Mutations in a nanobody facing a tryptophan among arginines

A single tryptophan, set in a helix of the target and surrounded by arginines, gave this binding site its character. The target was the CysS/YqeB C-terminal domain-containing protein from Akkermansia massiliensis, and the binder was a nanobody of 119 residues. Structures and outcomes alike were computed, not measured, so every statement about binding below is a prediction drawn from modelled complexes.

Target sequence: MRNSAQPPPEPGIFQPAWDSLNDDLNTPEALGHVFSAIRKADVPSLTPEEARRMRNAFHFILAAFGILLPEEEQAEAPEDVRTLAEQRWQARQNRDWAEADRLRAEVTALGWTIKDRKDGYDLARN

Starting nanobody sequence: QVKLQESGGGLVQPGGSLRLSCASSVPVFSLDRIGWYRQAPGKQRELVAGITDKGSTHYADSVKGRFTISRDDAKNTVFLQMNSLTTEDTAVYYCNAELYIDDELEEYWGQGTQVTVSS

Here is the predicted structure of the unmutated complex.
């Protein structure tokens, strides 16, 4: 059993969901625990303080799910990398293959990889 | 998996010519772009020439008018005819192909063939 004295914020009745996320990022199990905890709570009889604590724990778990969304798909490259990548994409559309290759090399040297798609591109860390 | 094999490199005198070949394990017309890069010792790899699936060609400024890229779909081979060679053309020449798989661009590289231009 995990100690409820874990660092703030506190998962509260959502501790099993929190444990599932910490155990191999098991998101389906974590969602199951969230719903189970809600069903076990006697929401109409909660004091205002208890309701506030439950609401905060719920938002904490939802934020953890948001953090676990595919971060590679949402990684944001620095502004200079994004500018070079866009210039490189435009060079390819203008069939300036030599300039596109030069710009790709600069992006790679800054620690990012361009992954081309038919209608655009994505940036990923090396 | 696309496999590329270069051939035709060697030693040649300044002003001479060489013809490089790049054999592809898949039909060349099925590739989105195929071409040549080169890398001299201590320098970054640079584009030399390429040809698209629609037959459009492109060249680095340093080789325009001296090099000609072509493809032979029946032989699944892309050629680079190199004329008026100078010592600055000395490099390892690599075949490179691009192919979209599931809307993502994949790149394939050969092992390279050495071209040496020396007196």
């Amino acid at each position: 059993m995990r100690n409820s004295a874990q660092p703030p914020p506190e998962p509260g009745i959502f501790q099993p969901a929190w444990d599932s996320l910490n155990d191999d990022l098991n998101t389906p199990e974590a969602l199951g625990h969230v719903f189970s905890a809600i069903r076990k709570a006697d929401v109409p009889s909660l004091t205002p303080e208890e309701a506030r604590r439950m609401r905060n724990a719920f938002h904490f778990i939802l934020a953890a799910f948001g953090i676990l969304l595919p971060e590679e798909e949402q990684a944001e490259a620095p502004e200079d990398v994004r500018t070079l990548a866009e210039q490189r994409w435009q060079a390819r559309q203008n069939r300036d293959w030599a300039e596109a290759d030069r710009l790709r090399a600069e992006v790679t040297a800054l620690g990012w990889t361009i992954k081309d798609r038919k209608d655009g591109y994505d940036l990923a860390r090396n | 998996q696309v496999k590329l094999q270069e051939s035709g490199g060697g030693l040649v005198q300044p002003g001479g010519s060489l013809r490089l070949s790049c054999a592809s394990s898949v039909p060349v017309f099925s590739l989105d772009r195929i071409g040549w890069y080169r890398q001299a010792p201590g320098k970054q790899r640079e584009l030399v020439a390429g040809i698209t699936d629609k037959g459009s060609t492109h060249y680095a400024d340093s080789v325009k008018g001296r090099f000609t890229i072509s493809r032979d779909d029946a032989k699944n081979t892309v050629f680079l005819q190199m004329n008026s060679l100078t010592t600055e053309d000395t490099a390892v020449y690599y075949c490179n192909a691009e192919l979209y798989i599931d809307d993502e661009l994949e790149e394939y590289w050969g092992q390279g063939t050495q071209v040496t231009v020396s007196s």

Numbering ran sequentially along each chain as shown, not by an antibody scheme. In the starting model, the target's Trp97 was covered by the binder's Arg33 (CDR1), Leu47 (framework) and His58 (CDR2), and His58 also hydrogen-bonded to it. Binder CDR3 supplied acids to two target arginines, Glu98 to Arg92 and Glu107 to Arg104. Tyr100 lay against the target's Arg117 and Lys118, while Asp103 and Leu105 paired through their backbones with Lys118 and Asp116. Each design below was compared with the reference, meaning the best design so far.

1. Carrying Asp32 to Phe (CDR1) and Glu104 to Ile (CDR3), the design was predicted to bind worse than the reference, which was retained. In the reference, Asp32 had no steady partner on the target and Glu104 only grazed Asp116. The model could not place the mutant with confidence, so the contacts did not explain the loss.

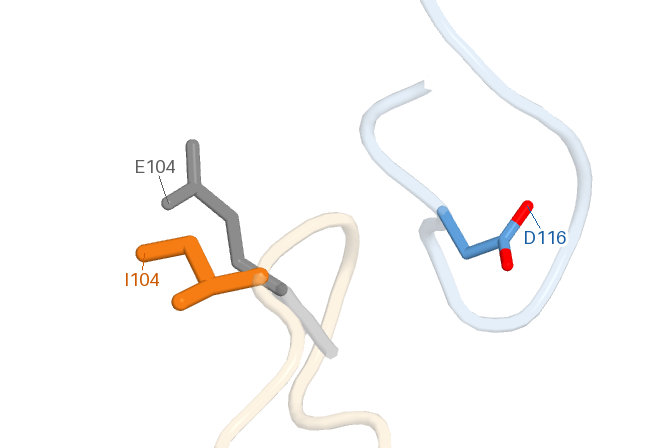
Glu104 to Ile, with the old side chain in gray, the new one in orange and the target's Asp116 in blue, the variant being laid onto the earlier design's pose. These views use one predicted model apiece and draw its polar contacts as dashes; the description keeps to bonds found in a majority of the models.

2. If the reference was edited by Thr52 to Leu (CDR2) and Glu98 to Ala (CDR3), it was predicted to bind the target less strongly, and it stayed in place. Thr52 had made no steady contact, whereas Glu98 had formed a salt bridge with the target's Arg92. Alanine carries no charge to offer that arginine, which probably contributed, although the pair was not separated and no reliable pose was obtained.

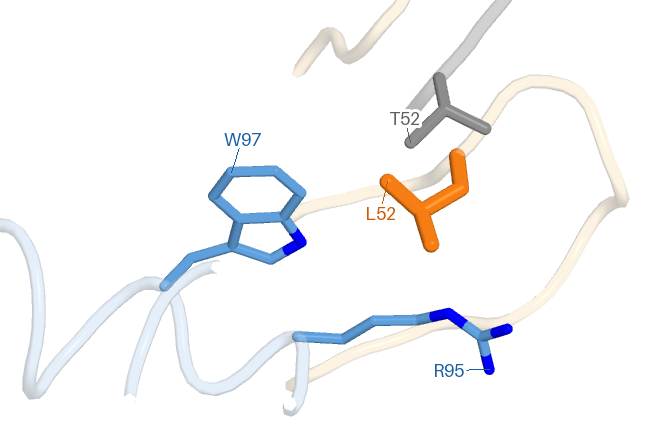
Thr52 to Leu, drawn with the target's Arg95 and Trp97.

3. The mutant Asp103 to Asn with Leu105 to Ile, both in CDR3, was classified by prediction as affinity-reducing, and the reference was unchanged. Both original residues had bonded backbone to backbone with the target, Asp103 with Lys118 and Leu105 with Asp116, and Leu105 had also packed against Asp116. Asparagine removed a negative charge close to a lysine, a possible cause, but the mutant's own contacts could not be read with confidence.

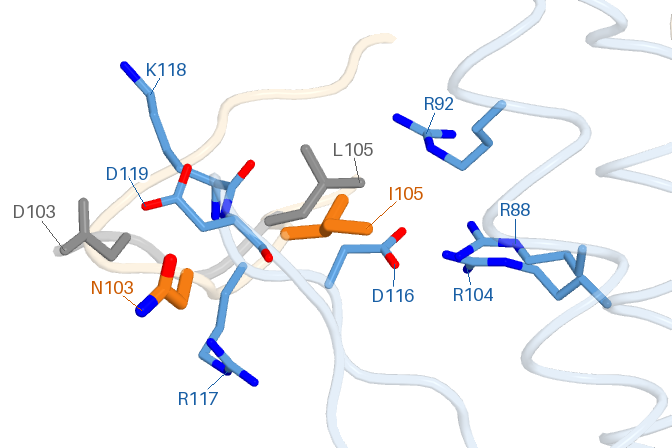
Leu105 to Ile and Asp103 to Asn, laid onto the earlier design's pose, among target residues including Arg92, Asp116 and Lys118.

4. Under the Phe29 to Ser (CDR1) and Glu104 to Ile (CDR3) variant, interaction with the target was predicted to be favoured, and this design became the reference. Residue 29 touched nothing steadily before or after. Ile104 lightly met the target's Asp116 and Arg117, where Glu104 had grazed Asp116 alone, and the binder's Asp103 now packed against Lys118. Removing an acid beside Asp116 may have helped, but the same change at 104 had accompanied a loss in the first design, so it cannot be credited by itself.

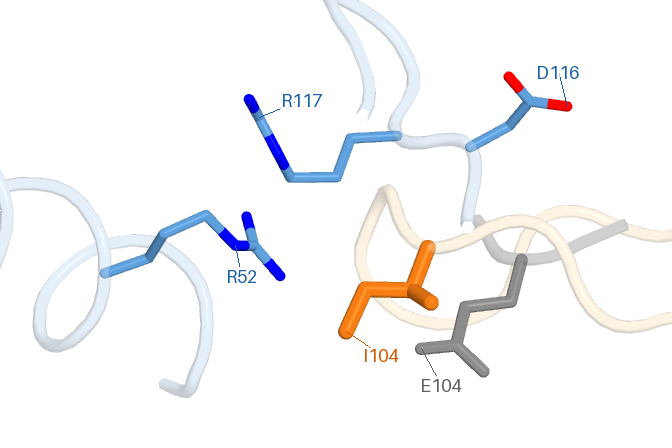
Glu104 to Ile, drawn with the target's Arg52, Asp116 and Arg117.

5. Carrying Ile34 to Val (CDR1) and Lys54 to Asp (CDR2), the design was predicted to bind better than the reference, and it replaced it. Residue 34 had no steady contact in either form. Lys54 had none either, but Asp54 formed a salt bridge with the target's Arg95, and the binder's Tyr37 gained a hydrogen bond to Asp101. Exchanging a positive charge for a negative one near an arginine is the likeliest reason, though the two mutations were not tested apart.

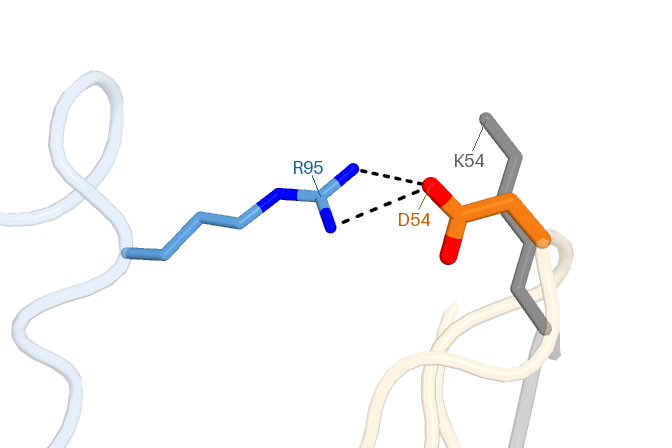
Lys54 to Asp, drawn with the target's Arg95.

6. If the reference was edited by Asp32 to Phe (CDR1) alone, it was predicted to bind the target more strongly, and the mutant became the new reference. Asp32 had lacked a steady partner, whereas Phe32 packed against the target's Trp97. An aromatic ring suits another aromatic surface, which plausibly accounts for the gain. The same mutation had been part of the unsuccessful first design, so its benefit may depend on the surrounding sequence.

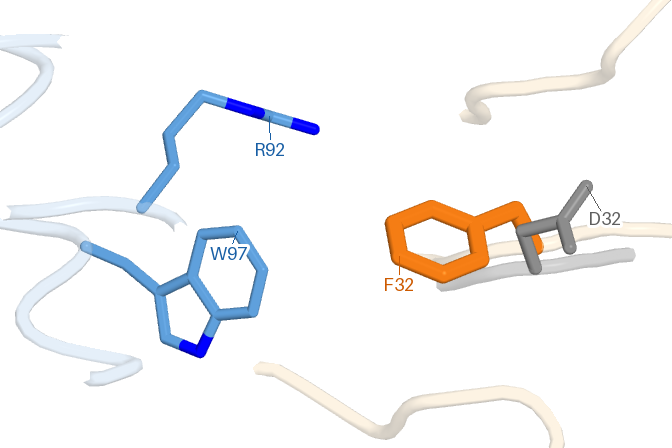
Asp32 to Phe, drawn with the target's Arg92 and Trp97.

7. The mutant His58 to Met (CDR2) with Leu105 to Lys (CDR3) was classified by prediction as strongly affinity-reducing, and the reference stood. His58 had both hydrogen-bonded to and packed on Trp97, and Leu105 had held Asp116 by backbone bonding and packing. No dependable pose remained. Lysine put a charge where a nonpolar side chain had packed, a possible cause, but the share of each mutation is unknown.

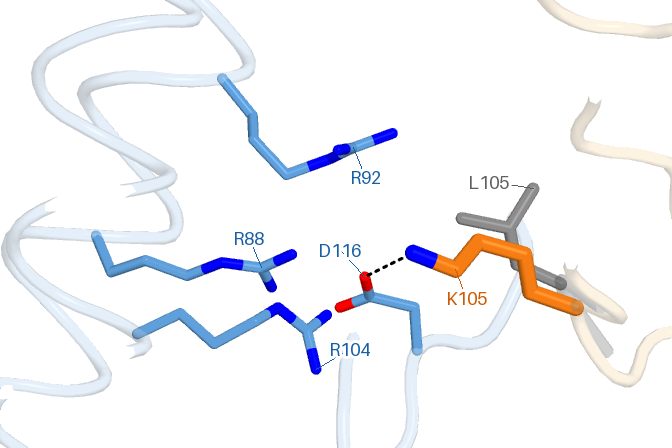
Leu105 to Lys, drawn with the target's Arg88, Arg92, Arg104 and Asp116.

8. Under the Tyr100 to Leu and Leu105 to Glu variant, both in CDR3, interaction with the target was predicted to be strongly disfavoured, and the reference was kept. Tyr100 had packed on Lys118, and Leu105 on Asp116. Glutamate would set a negative charge near the target's own acid, which may have added to the damage. The mutant was not placed confidently, and the two effects could not be divided.

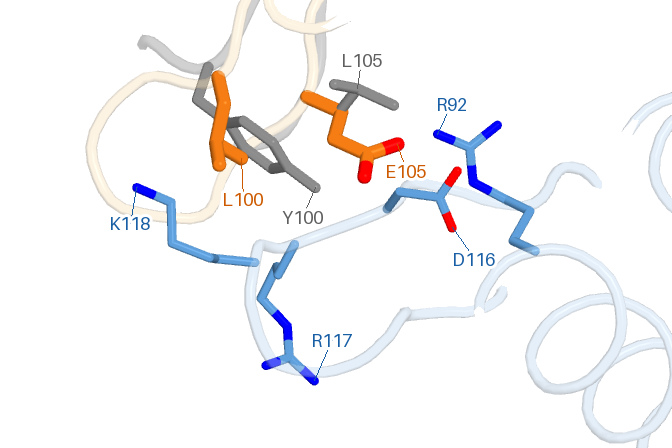
Leu105 to Glu and Tyr100 to Leu, laid onto the earlier design's pose, with the target's Arg92, Asp116, Arg117 and Lys118.

9. Carrying Leu105 to Ser (CDR3), the design was predicted to bind far worse than the reference, which remained. Ser105 kept both the backbone hydrogen bond with Asp116 and some packing against it. Around it, the binder's Tyr100 gained a hydrogen bond to Arg92, Arg33 moved away from that arginine, and Glu98 came close to Asp116, a pairing of like charges. The smaller, polar serine probably buried less nonpolar surface than leucine.

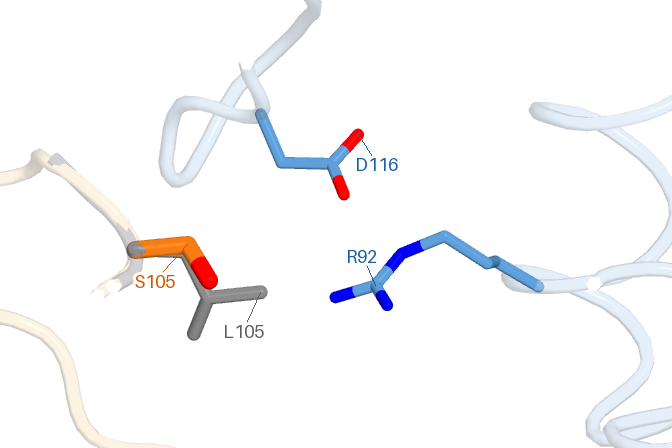
Leu105 to Ser, drawn with the target's Arg92 and Asp116.

10. If the reference was edited by Tyr100 to Asp (CDR3), it was predicted to bind the target far less strongly, and it was not replaced. Tyr100 had packed on Lys118; Asp100 formed a salt bridge with the same lysine, and Leu105 spread onto Arg117 and Lys118. Glu98 again approached Asp116, acid against acid. The new ion pair evidently did not compensate in the prediction, perhaps because the broad aromatic surface was gone.

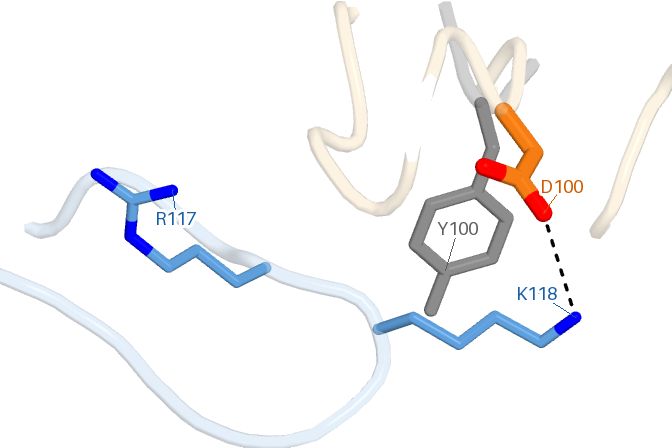
Tyr100 to Asp, drawn with the target's Arg117 and Lys118.

11. The mutant Ser56 to Asp with His58 to Val, both in CDR2, was classified by prediction as affinity-reducing, and the reference held. Ser56 had hydrogen-bonded to the target's Arg95, and Asp56 exchanged this for a salt bridge and packing. Val58 still packed on Trp97 but lost the hydrogen bond made by His58. That loss may have outweighed the added charge, although the paired test cannot prove it.

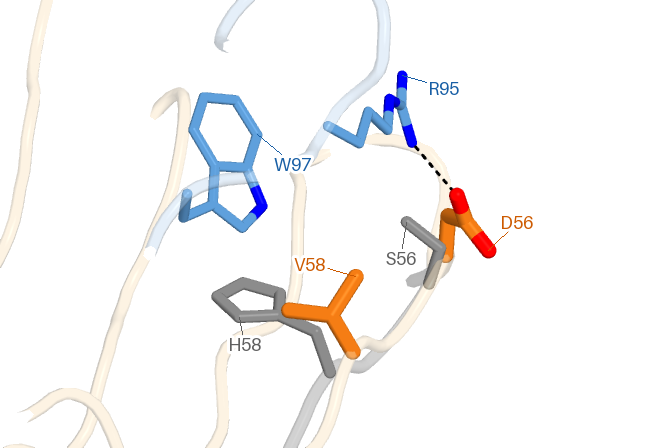
His58 to Val and Ser56 to Asp, drawn with the target's Arg95 and Trp97.

12. Under the Ser56 to Asn (CDR2) and Glu98 to Asp (CDR3) variant, interaction with the target was predicted to be strongly disfavoured, and the reference was retained. Asn56 packed on Arg95 without the hydrogen bond of Ser56. Asp98 only brushed Arg92, where Glu98 had formed a salt bridge. Aspartate has the right charge but a shorter side chain, which probably weakened this contact; the contribution of residue 56 remained unresolved.

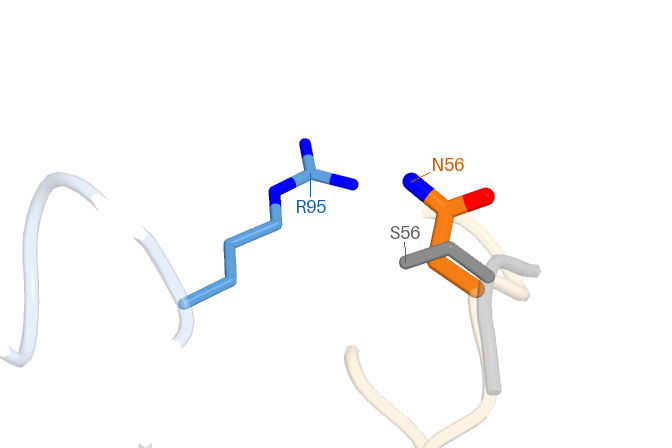
Ser56 to Asn, drawn with the target's Arg95.

13. Carrying Phe32 to Trp (CDR1) and Thr52 to Tyr (CDR2), the design was predicted to bind far worse than the reference, which was kept. Phe32 had packed on Trp97, and in this reference Thr52 both packed there and hydrogen-bonded to Arg95. Two larger side chains may have crowded the tryptophan, but without a trustworthy pose this remained a conjecture.

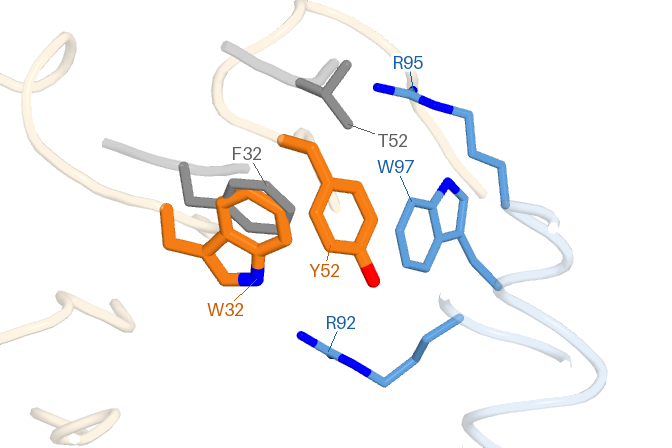
Thr52 to Tyr and Phe32 to Trp, drawn with the target's Arg92, Arg95 and Trp97.

14. If the reference was edited by Glu98 to Leu (CDR3), it was predicted to bind the target far less strongly, and it stayed unchanged. The salt bridge from Glu98 to Arg92 was the contact at stake, and no confident arrangement replaced it. Leucine cannot neutralize an arginine, the probable reason for the loss. Here the mutation stood alone, so the effect belonged to position 98.

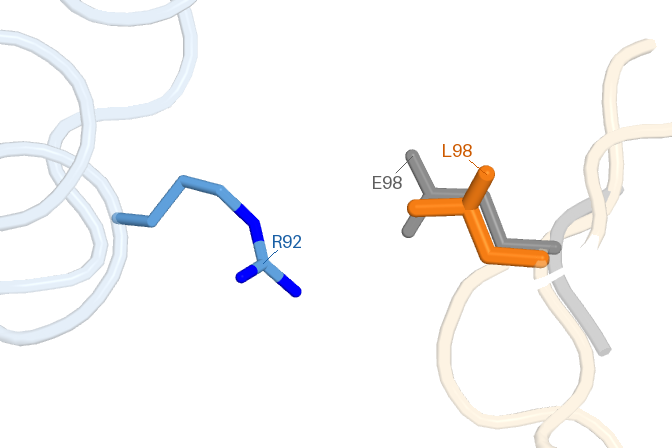
Glu98 to Leu, drawn with the target's Arg92.

15. The mutant Tyr100 to Gln (CDR3) was classified by prediction as strongly affinity-reducing, and the reference was not displaced. Tyr100 had packed on Lys118, and the model found no secure placement for the glutamine version. Glutamine is polar but lacks an aromatic ring, which again suggests that the ring itself mattered.

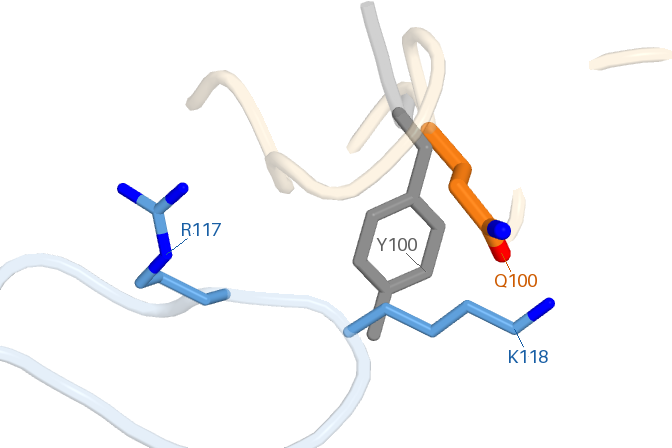
Tyr100 to Gln, drawn with the target's Arg117 and Lys118.

The best design overall was therefore the one reached with Asp32 to Phe, which also carried Phe29 to Ser, Ile34 to Val, Lys54 to Asp and Glu104 to Ile. It was predicted to bind far better than the starting nanobody, with moderate confidence in its interface.

Final nanobody sequence: QVKLQESGGGLVQPGGSLRLSCASSVPVSSLFRVGWYRQAPGKQRELVAGITDDGSTHYADSVKGRFTISRDDAKNTVFLQMNSLTTEDTAVYYCNAELYIDDILEEYWGQGTQVTVSS

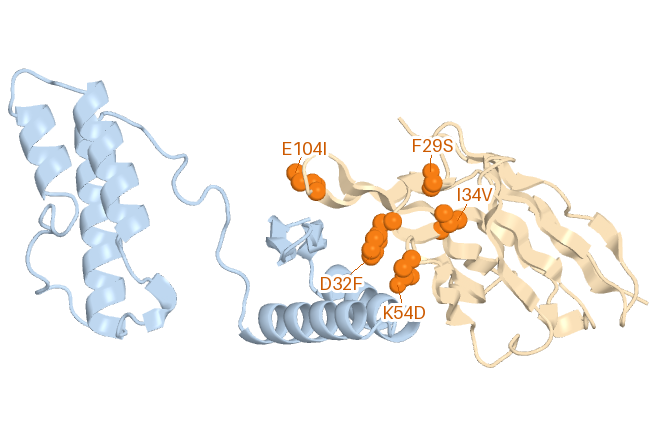
The whole final complex, with the target in pale blue, the binder in pale orange and the side chains that differ from the start as orange spheres.

Taken together, the predictions favored a binder that covered the target's Trp97 and answered its arginines with well-placed acids. Position 98 called for glutamate: leucine failed alone, and alanine and the shorter aspartate failed in pairs. Position 100 called for tyrosine, since aspartate and glutamine each failed alone, even though aspartate gained a salt bridge. Position 105 called for leucine; serine failed alone despite keeping the backbone bond, while isoleucine, lysine and glutamate failed only in company. Around Trp97, phenylalanine at 32 was favored in the later background, and histidine at 58 and threonine at 52 appeared worth keeping, though their replacements were tested only in pairs. Aspartate at 54 suited Arg95, with the same reservation, and serine at 56 was best left alone. The predictions advised against removing the acid that faces Arg92, placing polar or charged side chains at 105, and trading the ring at 100 for a new ion pair.